# Reshaping a nanobody against RsfS

A tryptophan sat on a strand of the target, with acidic and hydrophobic residues for company. That was our site, on the bacterial ribosomal silencing factor RsfS.

The target: MAVTPFELARIAAVAADDKKAKDILVLDLSDQTDVCDYFVICTGDNARMADSIVDEIREKIRKNTGLSPLSTEGREGLKWILVDYGSVVVHVFQPEVRDYYRLERLWEDAPRVDVGLEA

The starting nanobody: EVQLVESGGGLVQAGGSLRLSCAASGFTGRIRLTDWYRQAPGKQRVVVASIFRTGTTLYSNSVKGRFTISRDNAKNTVYLQMNSLKPEDTAVYYCAAGYEDENGDIGLYWGQGTQVTVSS

Co-folded model of the target and the binder:
Amino acid sequence: MAVTPFELARIAAVAADDKKAKDILVLDLSDQTDVCDYFVICTGDNARMADSIVDEIREKIRKNTGLSPLSTEGREGLKWILVDYGSVVVHVFQPEVRDYYRLERLWEDAPRVDVGLEA
Amino acid sequence: EVQLVESGGGLVQAGGSLRLSCAASGFTGRIRLTDWYRQAPGKQRVVVASIFRTGTTLYSNSVKGRFTISRDNAKNTVYLQMNSLKPEDTAVYYCAAGYEDENGDIGLYWGQGTQVTVSS
């Protein structure tokens, strides 16, 4: 059975949460774009944490779905890592870059999706 | 040093069209994201469209279906095609770039803006 974009976004968000990512946000982009379905945005407090979050996301997605990223950007600097799965795009930021770009301001109109990350 | 220069603004009647350009120069790294923002008189600057280096495009609700962001990599230029313009679209339009230098450091650069005025 093929994985849905929602299921993929949820796997990414849960993986980020398992590695203690902060401010995890899943946005439904159906009104903002025709080219992907969800952004998963989260924060790692430093480079090591951001890299670990990305590693966990990739491992969990591969294990559960067999998918690999179409592309990855920002692994050298670890300040803003983008992992593109097509229907889902994952953004892992360090705090300063997340606050400065405020990428979620463009997406303020996009519904936030509850993926069940209750502590 | 990274420079962004906007052009293409002007006065147009409601229902009309304009195409804005954002030409980038002076960089050795990679532009990972280009945004178009607008700022109406007395208002905060807000983003209206984005294009990622990966090709993903996003639009605010107020412009989706009317505006199209695109990129010509050969010219290092990002465009904003604005159709079905409304008086509410009147603003100074700015491009901004999320830039990653050769060391992996991330910066944000702004152009100087171009005025768009839509008359009723």

Every structure and binding change here was computed, not measured. Each mutant was built on the working design, the best so far, and compared with it. Numbered positions belong to the binder, while residues named like W80, our tryptophan, belong to the target.

## 1. Position 54

We began in CDR2 with T to N at position 54, where threonine had rested against E73 and L82. The mutant was predicted to be affinity-enhancing and became the working design. Asparagine stayed against L82 and hydrogen-bonded to D84, while its backbone bonded to E73. Its longer polar side chain probably helped by reaching D84.

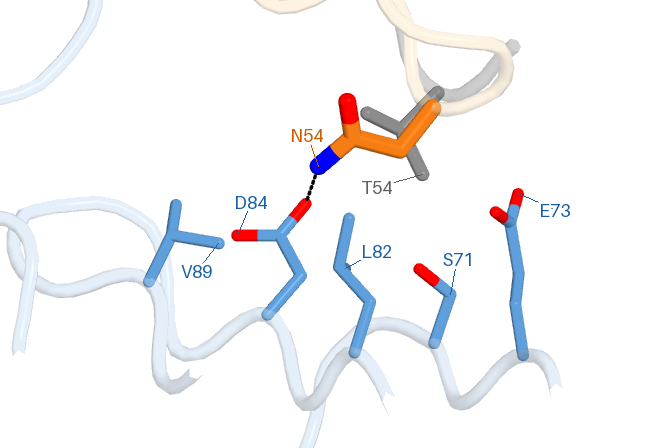
T to N at position 54 near E73, L82 and D84, with the old side chain gray, the new one orange and target residues blue. Here and below, any dashes link polar atoms that lie close in one sampled model; some don't hold up in repeat predictions, and the text doesn't count them.

## 2. Positions 32, 57 and 107

Next came R to K at position 32, T to I at 57 and G to N at 107, one in each CDR. Arginine had held E73 by a salt bridge and W80 by packing and a hydrogen bond. In the starting design, the other two had bonded through their backbones to T33 and Y101.

Predicted affinity probably sank far below the working design's. No reliable complex emerged, so the cause remained open.

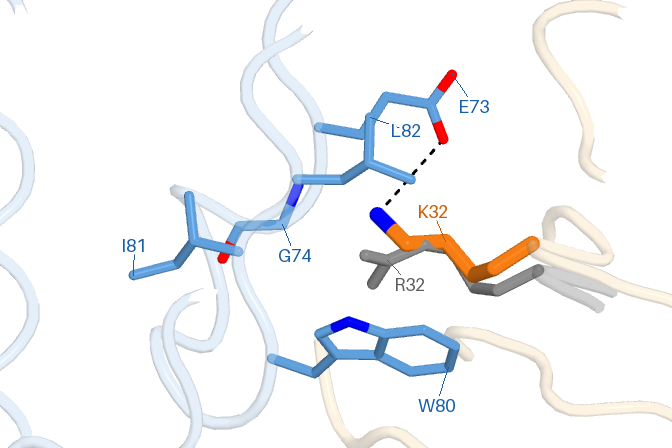
R to K at position 32, near E73 and W80.

## 3. Positions 33, 52 and 58

This mutant combined L to W at position 33, F to W at 52 and L to F at 58. In order, the old residues had touched W80 and Y101; F39, W80 and H91; and L29, T33, F39 and W107.

The binder lost much of its predicted affinity. It also moved, setting the tryptophans against R10 and the phenylalanine against F6 and V113. Together, the larger side chains may have overfilled the original interface.

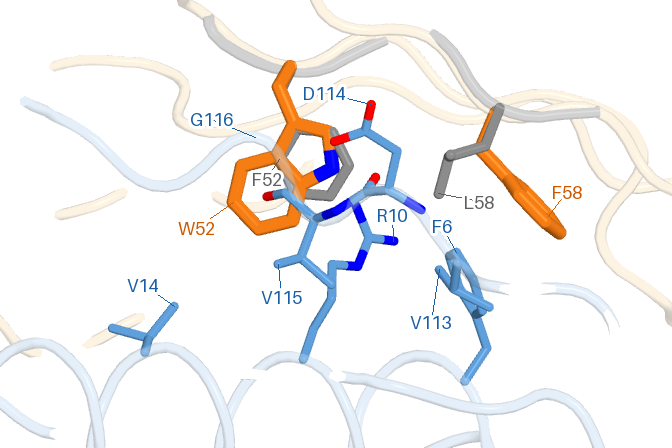
F to W at position 52 and L to F at 58 near F6, R10, V113 and V115, with the old binder laid onto the new pose.

## 4. Positions 54, 98 and 104

Here we had N to I at position 54 and, in CDR3, G to E at 98 and G to N at 104. Asparagine had bonded to D84, while the first glycine had grazed Y101 and the second G77 and K79.

Swapped into the working design, these substitutions severely impaired modelled binding. The placement was too uncertain to explain why, although isoleucine could not have supplied that side-chain hydrogen bond.

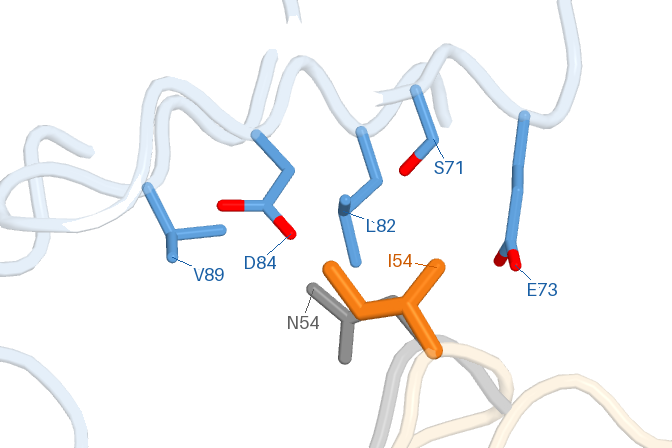
N to I at position 54 near L82 and D84, overlaid on the earlier pose.

## 5. Positions 33, 58 and 100

Then came L to F at position 33, L to Y at 58 and E to L at 100. The leucines had lain among the target's aromatic rings, and the CDR3 glutamate had brushed G74 and G77.

The mutant was predicted to be strongly affinity-lowering. With no dependable structure, crowding by the new rings was only a guess.

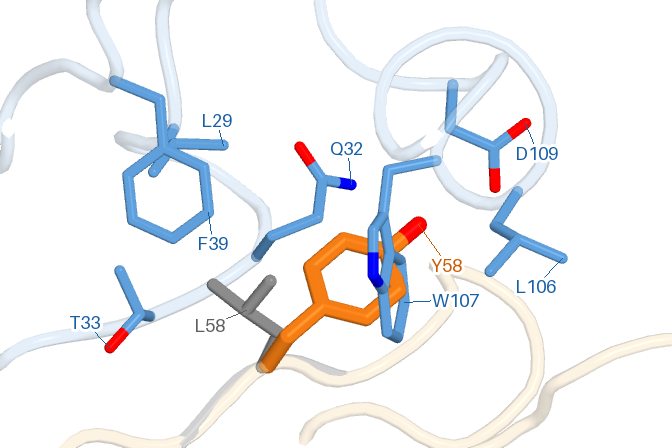
L to Y at position 58 near F39 and W107, overlaid on the earlier pose.

## 6. Positions 98, 104 and 108

Within CDR3, we saw G to A at position 98, G to Y at 104 and L to I at 108. Positions 98 and 108 had scarcely reached Y101, and 104 had skimmed G77 and K79.

Computed affinity probably rose above the working design's, and all three substitutions were carried forward. Alanine met Y101, tyrosine lay against E76 and G77, and isoleucine covered Y100 and Y101, its backbone bonding to Y100. Filling loose spaces likely helped, though no single substitution could take the credit.

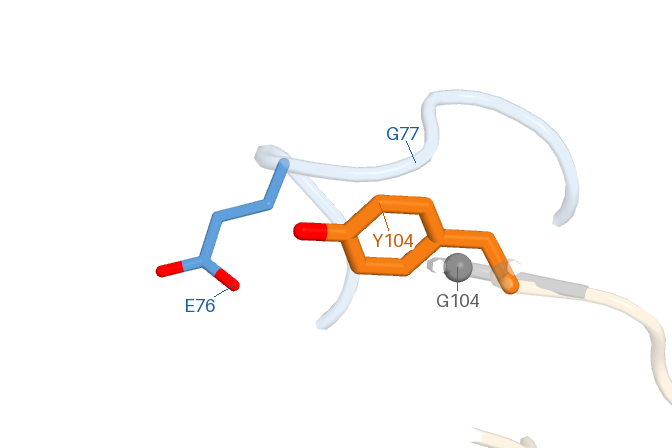
G to Y at position 104, beside E76 and G77.

## 7. Positions 33, 50 and 59

This mutant carried L to F at position 33, S to Y at 50 and Y to S at 59. Leucine had touched W80 and Y101. In CDR2, serine had met W107, and tyrosine had bonded to Q32, backbone to backbone.

The binder lost a great deal of predicted affinity and found no convincing placement. The new rings may have lacked room beside the target's own.

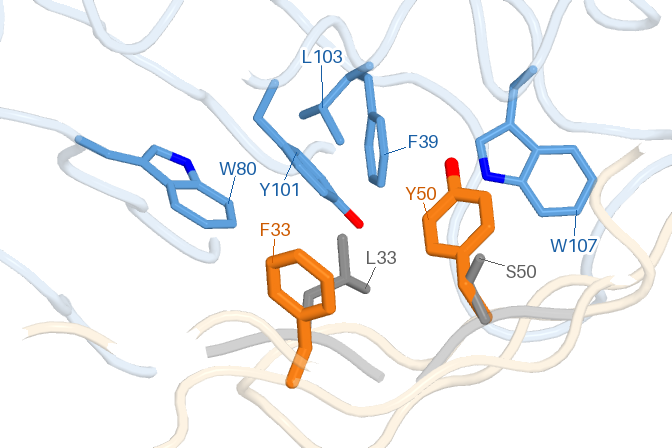
L to F at position 33 and S to Y at 50 near W80, Y101 and W107, overlaid on the earlier pose.

## 8. Position 107

G to Y at position 107 replaced a CDR3 glycine that now only grazed Y100. Placed in the working design, it left modelled binding about the same and was not kept. Tyrosine also only grazed Y100, so its ring apparently found little to do.

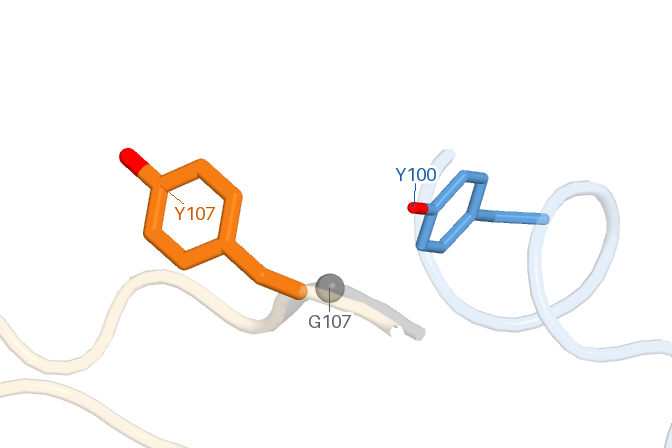
G to Y at position 107, beside Y100.

## 9. Positions 33, 50 and 59

We returned to L to F at position 33 and S to Y at 50, now with Y to I at 59. The old partners were again W80 and Y101, W107, and Q32.

The mutant was predicted to be sharply affinity-lowering, with no trustworthy pose. Suspicion fell on the two recurring rings, but both mutants had also given up tyrosine at position 59.

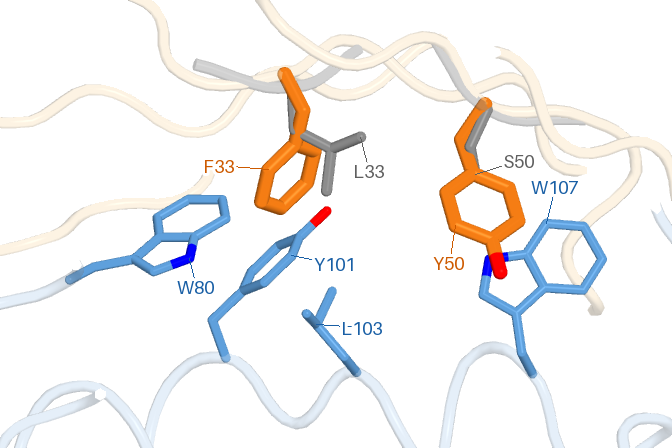
L to F at position 33 and S to Y at 50 near W80, L103 and W107, overlaid on the earlier pose.

## 10. Positions 32, 58 and 103

Next were R to F at position 32, L to F at 58 and N to Q at 103. Arginine had gripped E73 and W80, leucine had nestled among L29, T33, F39 and W107, and asparagine had brushed K79.

Expected affinity probably fell far below the working design's. Position 32 now touched W80 and L82, position 58 shifted to L106 and W107, and glutamine had no lasting partner. The lost salt bridge and displaced packing were both plausible causes.

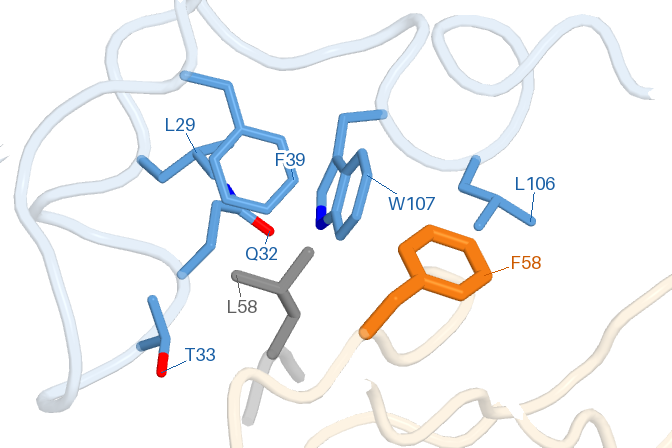
L to F at position 58, near F39, L106 and W107.

## 11. Positions 32, 54 and 104

This mutant joined R to M at position 32, N to Y at 54 and Y to W at 104. Arginine had paired with E73, asparagine with D84, and tyrosine had covered E76 and G77.

The binder lost predicted affinity heavily. Methionine touched only W80, the new tyrosine reached L82, V89 and H91, and tryptophan added a backbone bond to K79. Those contacts apparently could not replace the bonds to the two acids.

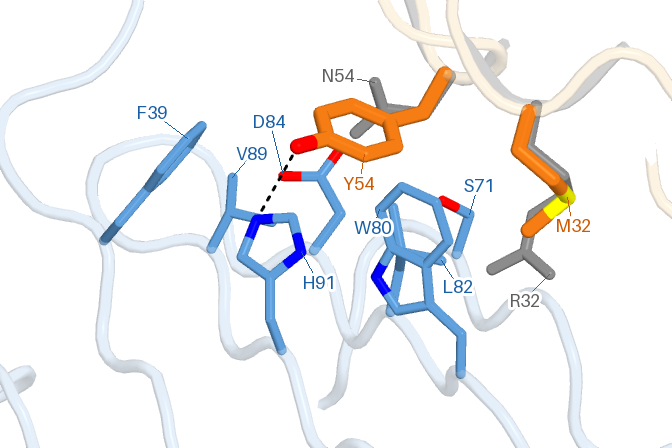
N to Y at position 54 and R to M at 32, near W80, D84 and H91.

## 12. Positions 54, 98 and 105

Then we had N to W at position 54, A to V at 98 and D to Q at 105. The old residues had bonded to D84, touched Y101 and formed a salt bridge with K79, respectively.

Swapped in together, they hardly altered computed binding and were not retained. Tryptophan lay on L82 and V89, valine on W80 and Y101, and glutamine scarcely reached K79. Added hydrophobic contact may have offset the lost polar bonds.

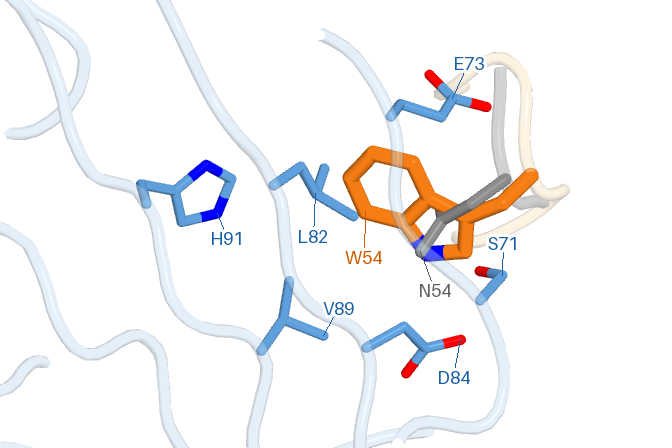
N to W at position 54, near L82, D84 and V89.

## 13. Position 54

N to F at position 54 changed only the residue that had met E73, L82 and D84. The mutant was predicted to be affinity-lowering. Phenylalanine pressed against L82, D84 and V89 without either hydrogen bond, and a nonpolar ring was probably a poor neighbour for the charge of D84.

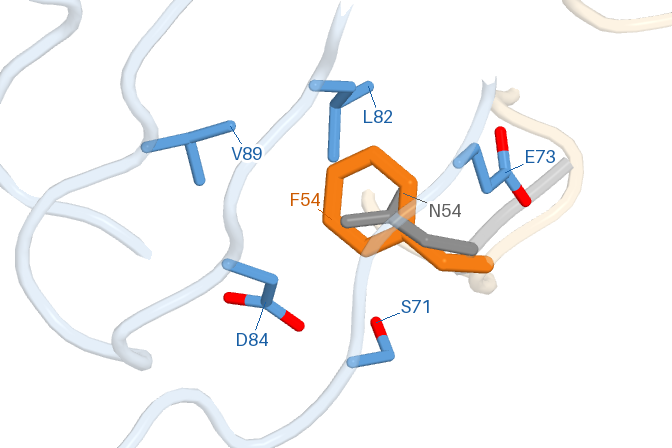
N to F at position 54, near L82, D84 and V89.

## 14. Positions 32, 50 and 59

Here came R to V at position 32, S to M at 50 and Y to S at 59. Arginine had engaged E73 and W80, serine W107, and tyrosine Q32.

Modelled affinity probably dropped far below the working design's. No credible complex was available to explain it, though valine had no charge to offer E73.

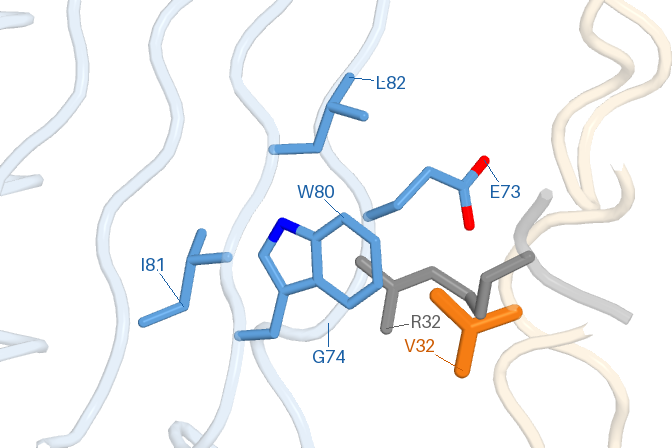
R to V at position 32, near E73 and W80.

## 15. Positions 32, 59 and 106

This mutant carried R to Y at position 32, Y to E at 59 and I to L at 106. The first two had held E73, W80 and Q32 between them, and the CDR3 isoleucine had touched W80 and V97.

The binder lost much of its computed affinity. Tyrosine kept W80 but not E73, glutamate let go of Q32, and leucine added Y101. The binder's arginines at 30 and 53 took up E73, apparently without making good the losses.

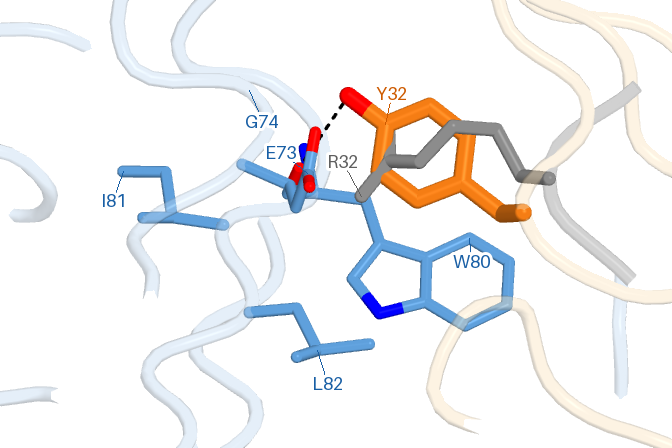
R to Y at position 32, near E73 and W80.

## 16. Position 103

N to P at position 103 altered a CDR3 residue that had only brushed K79. Introduced into the working design, it greatly impaired predicted binding. Proline made no steady contact, and position 33 lost Y101. These small changes hardly explained the drop, but proline may have distorted the loop's backbone.

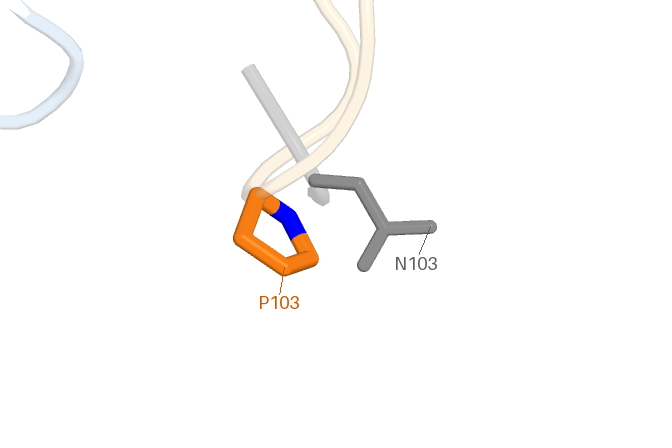
N to P at position 103, with no target residue close enough to draw.

## 17. Positions 33, 35 and 53

We then had L to V at position 33 and D to N at 35 in CDR1, with R to N at 53 in CDR2. Leucine had touched W80 and Y101, aspartate had hydrogen-bonded to Y101, and arginine had leaned on E73.

The mutant was predicted to be affinity-enhancing, and all three substitutions were kept. Positions 33 and 35 retained their partners, and 53 hydrogen-bonded to E73. That glutamate also gained a salt bridge from position 30 and a bond to its backbone from 32. This richer network may have explained the joint gain.

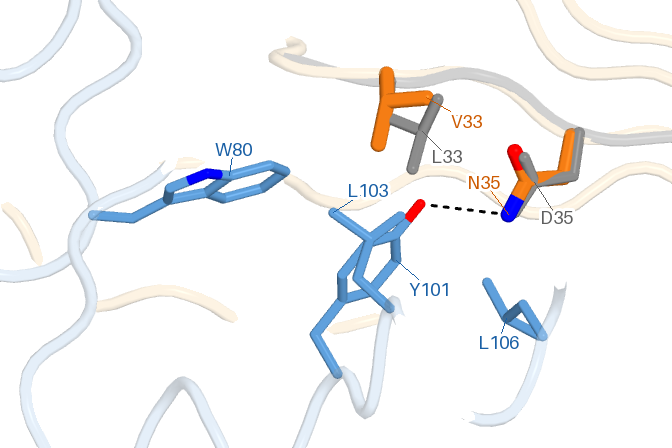
L to V at position 33 and D to N at 35, near W80 and Y101.

## What the target wanted

Mutant 17 was the best overall, with predicted binding far better than the start's. It combined its own substitutions with those of mutants 1 and 6.

Its sequence: EVQLVESGGGLVQAGGSLRLSCAASGFTGRIRVTNWYRQAPGKQRVVVASIFNNGTTLYSNSVKGRFTISRDNAKNTVYLQMNSLKPEDTAVYYCAAAYEDENYDIGIYWGQGTQVTVSS

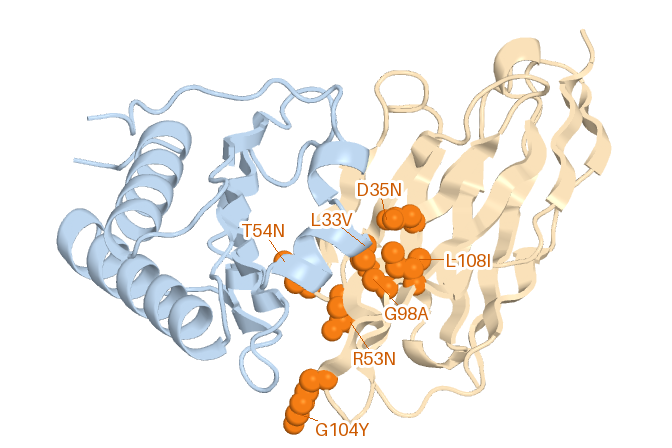
The final complex, with the target pale blue, the binder pale orange and side chains that differ from the start as orange spheres.

The predictions favored polar partners for the target's charges: arginine at position 32 spanning E73 and W80, arginine at 30 and asparagine at 53 beside E73, asparagine at 54 for D84, and aspartate at 105 for K79. Positions 57, 59, 61 and 64 held the target's loop from S30 to D34, largely through hydrogen bonds.

Against the target's aromatic rings, they favored phenylalanine at position 52 and modest aliphatic side chains at 33, 58, 98, 106 and 108. Tyrosine at 104 suited the loop around E76.

They disfavored proline at position 103 and phenylalanine at 54, each tested alone. On the less direct evidence of combined substitutions, they also argued against replacing arginine at 32 or adding bulk at 33, 50 and 58.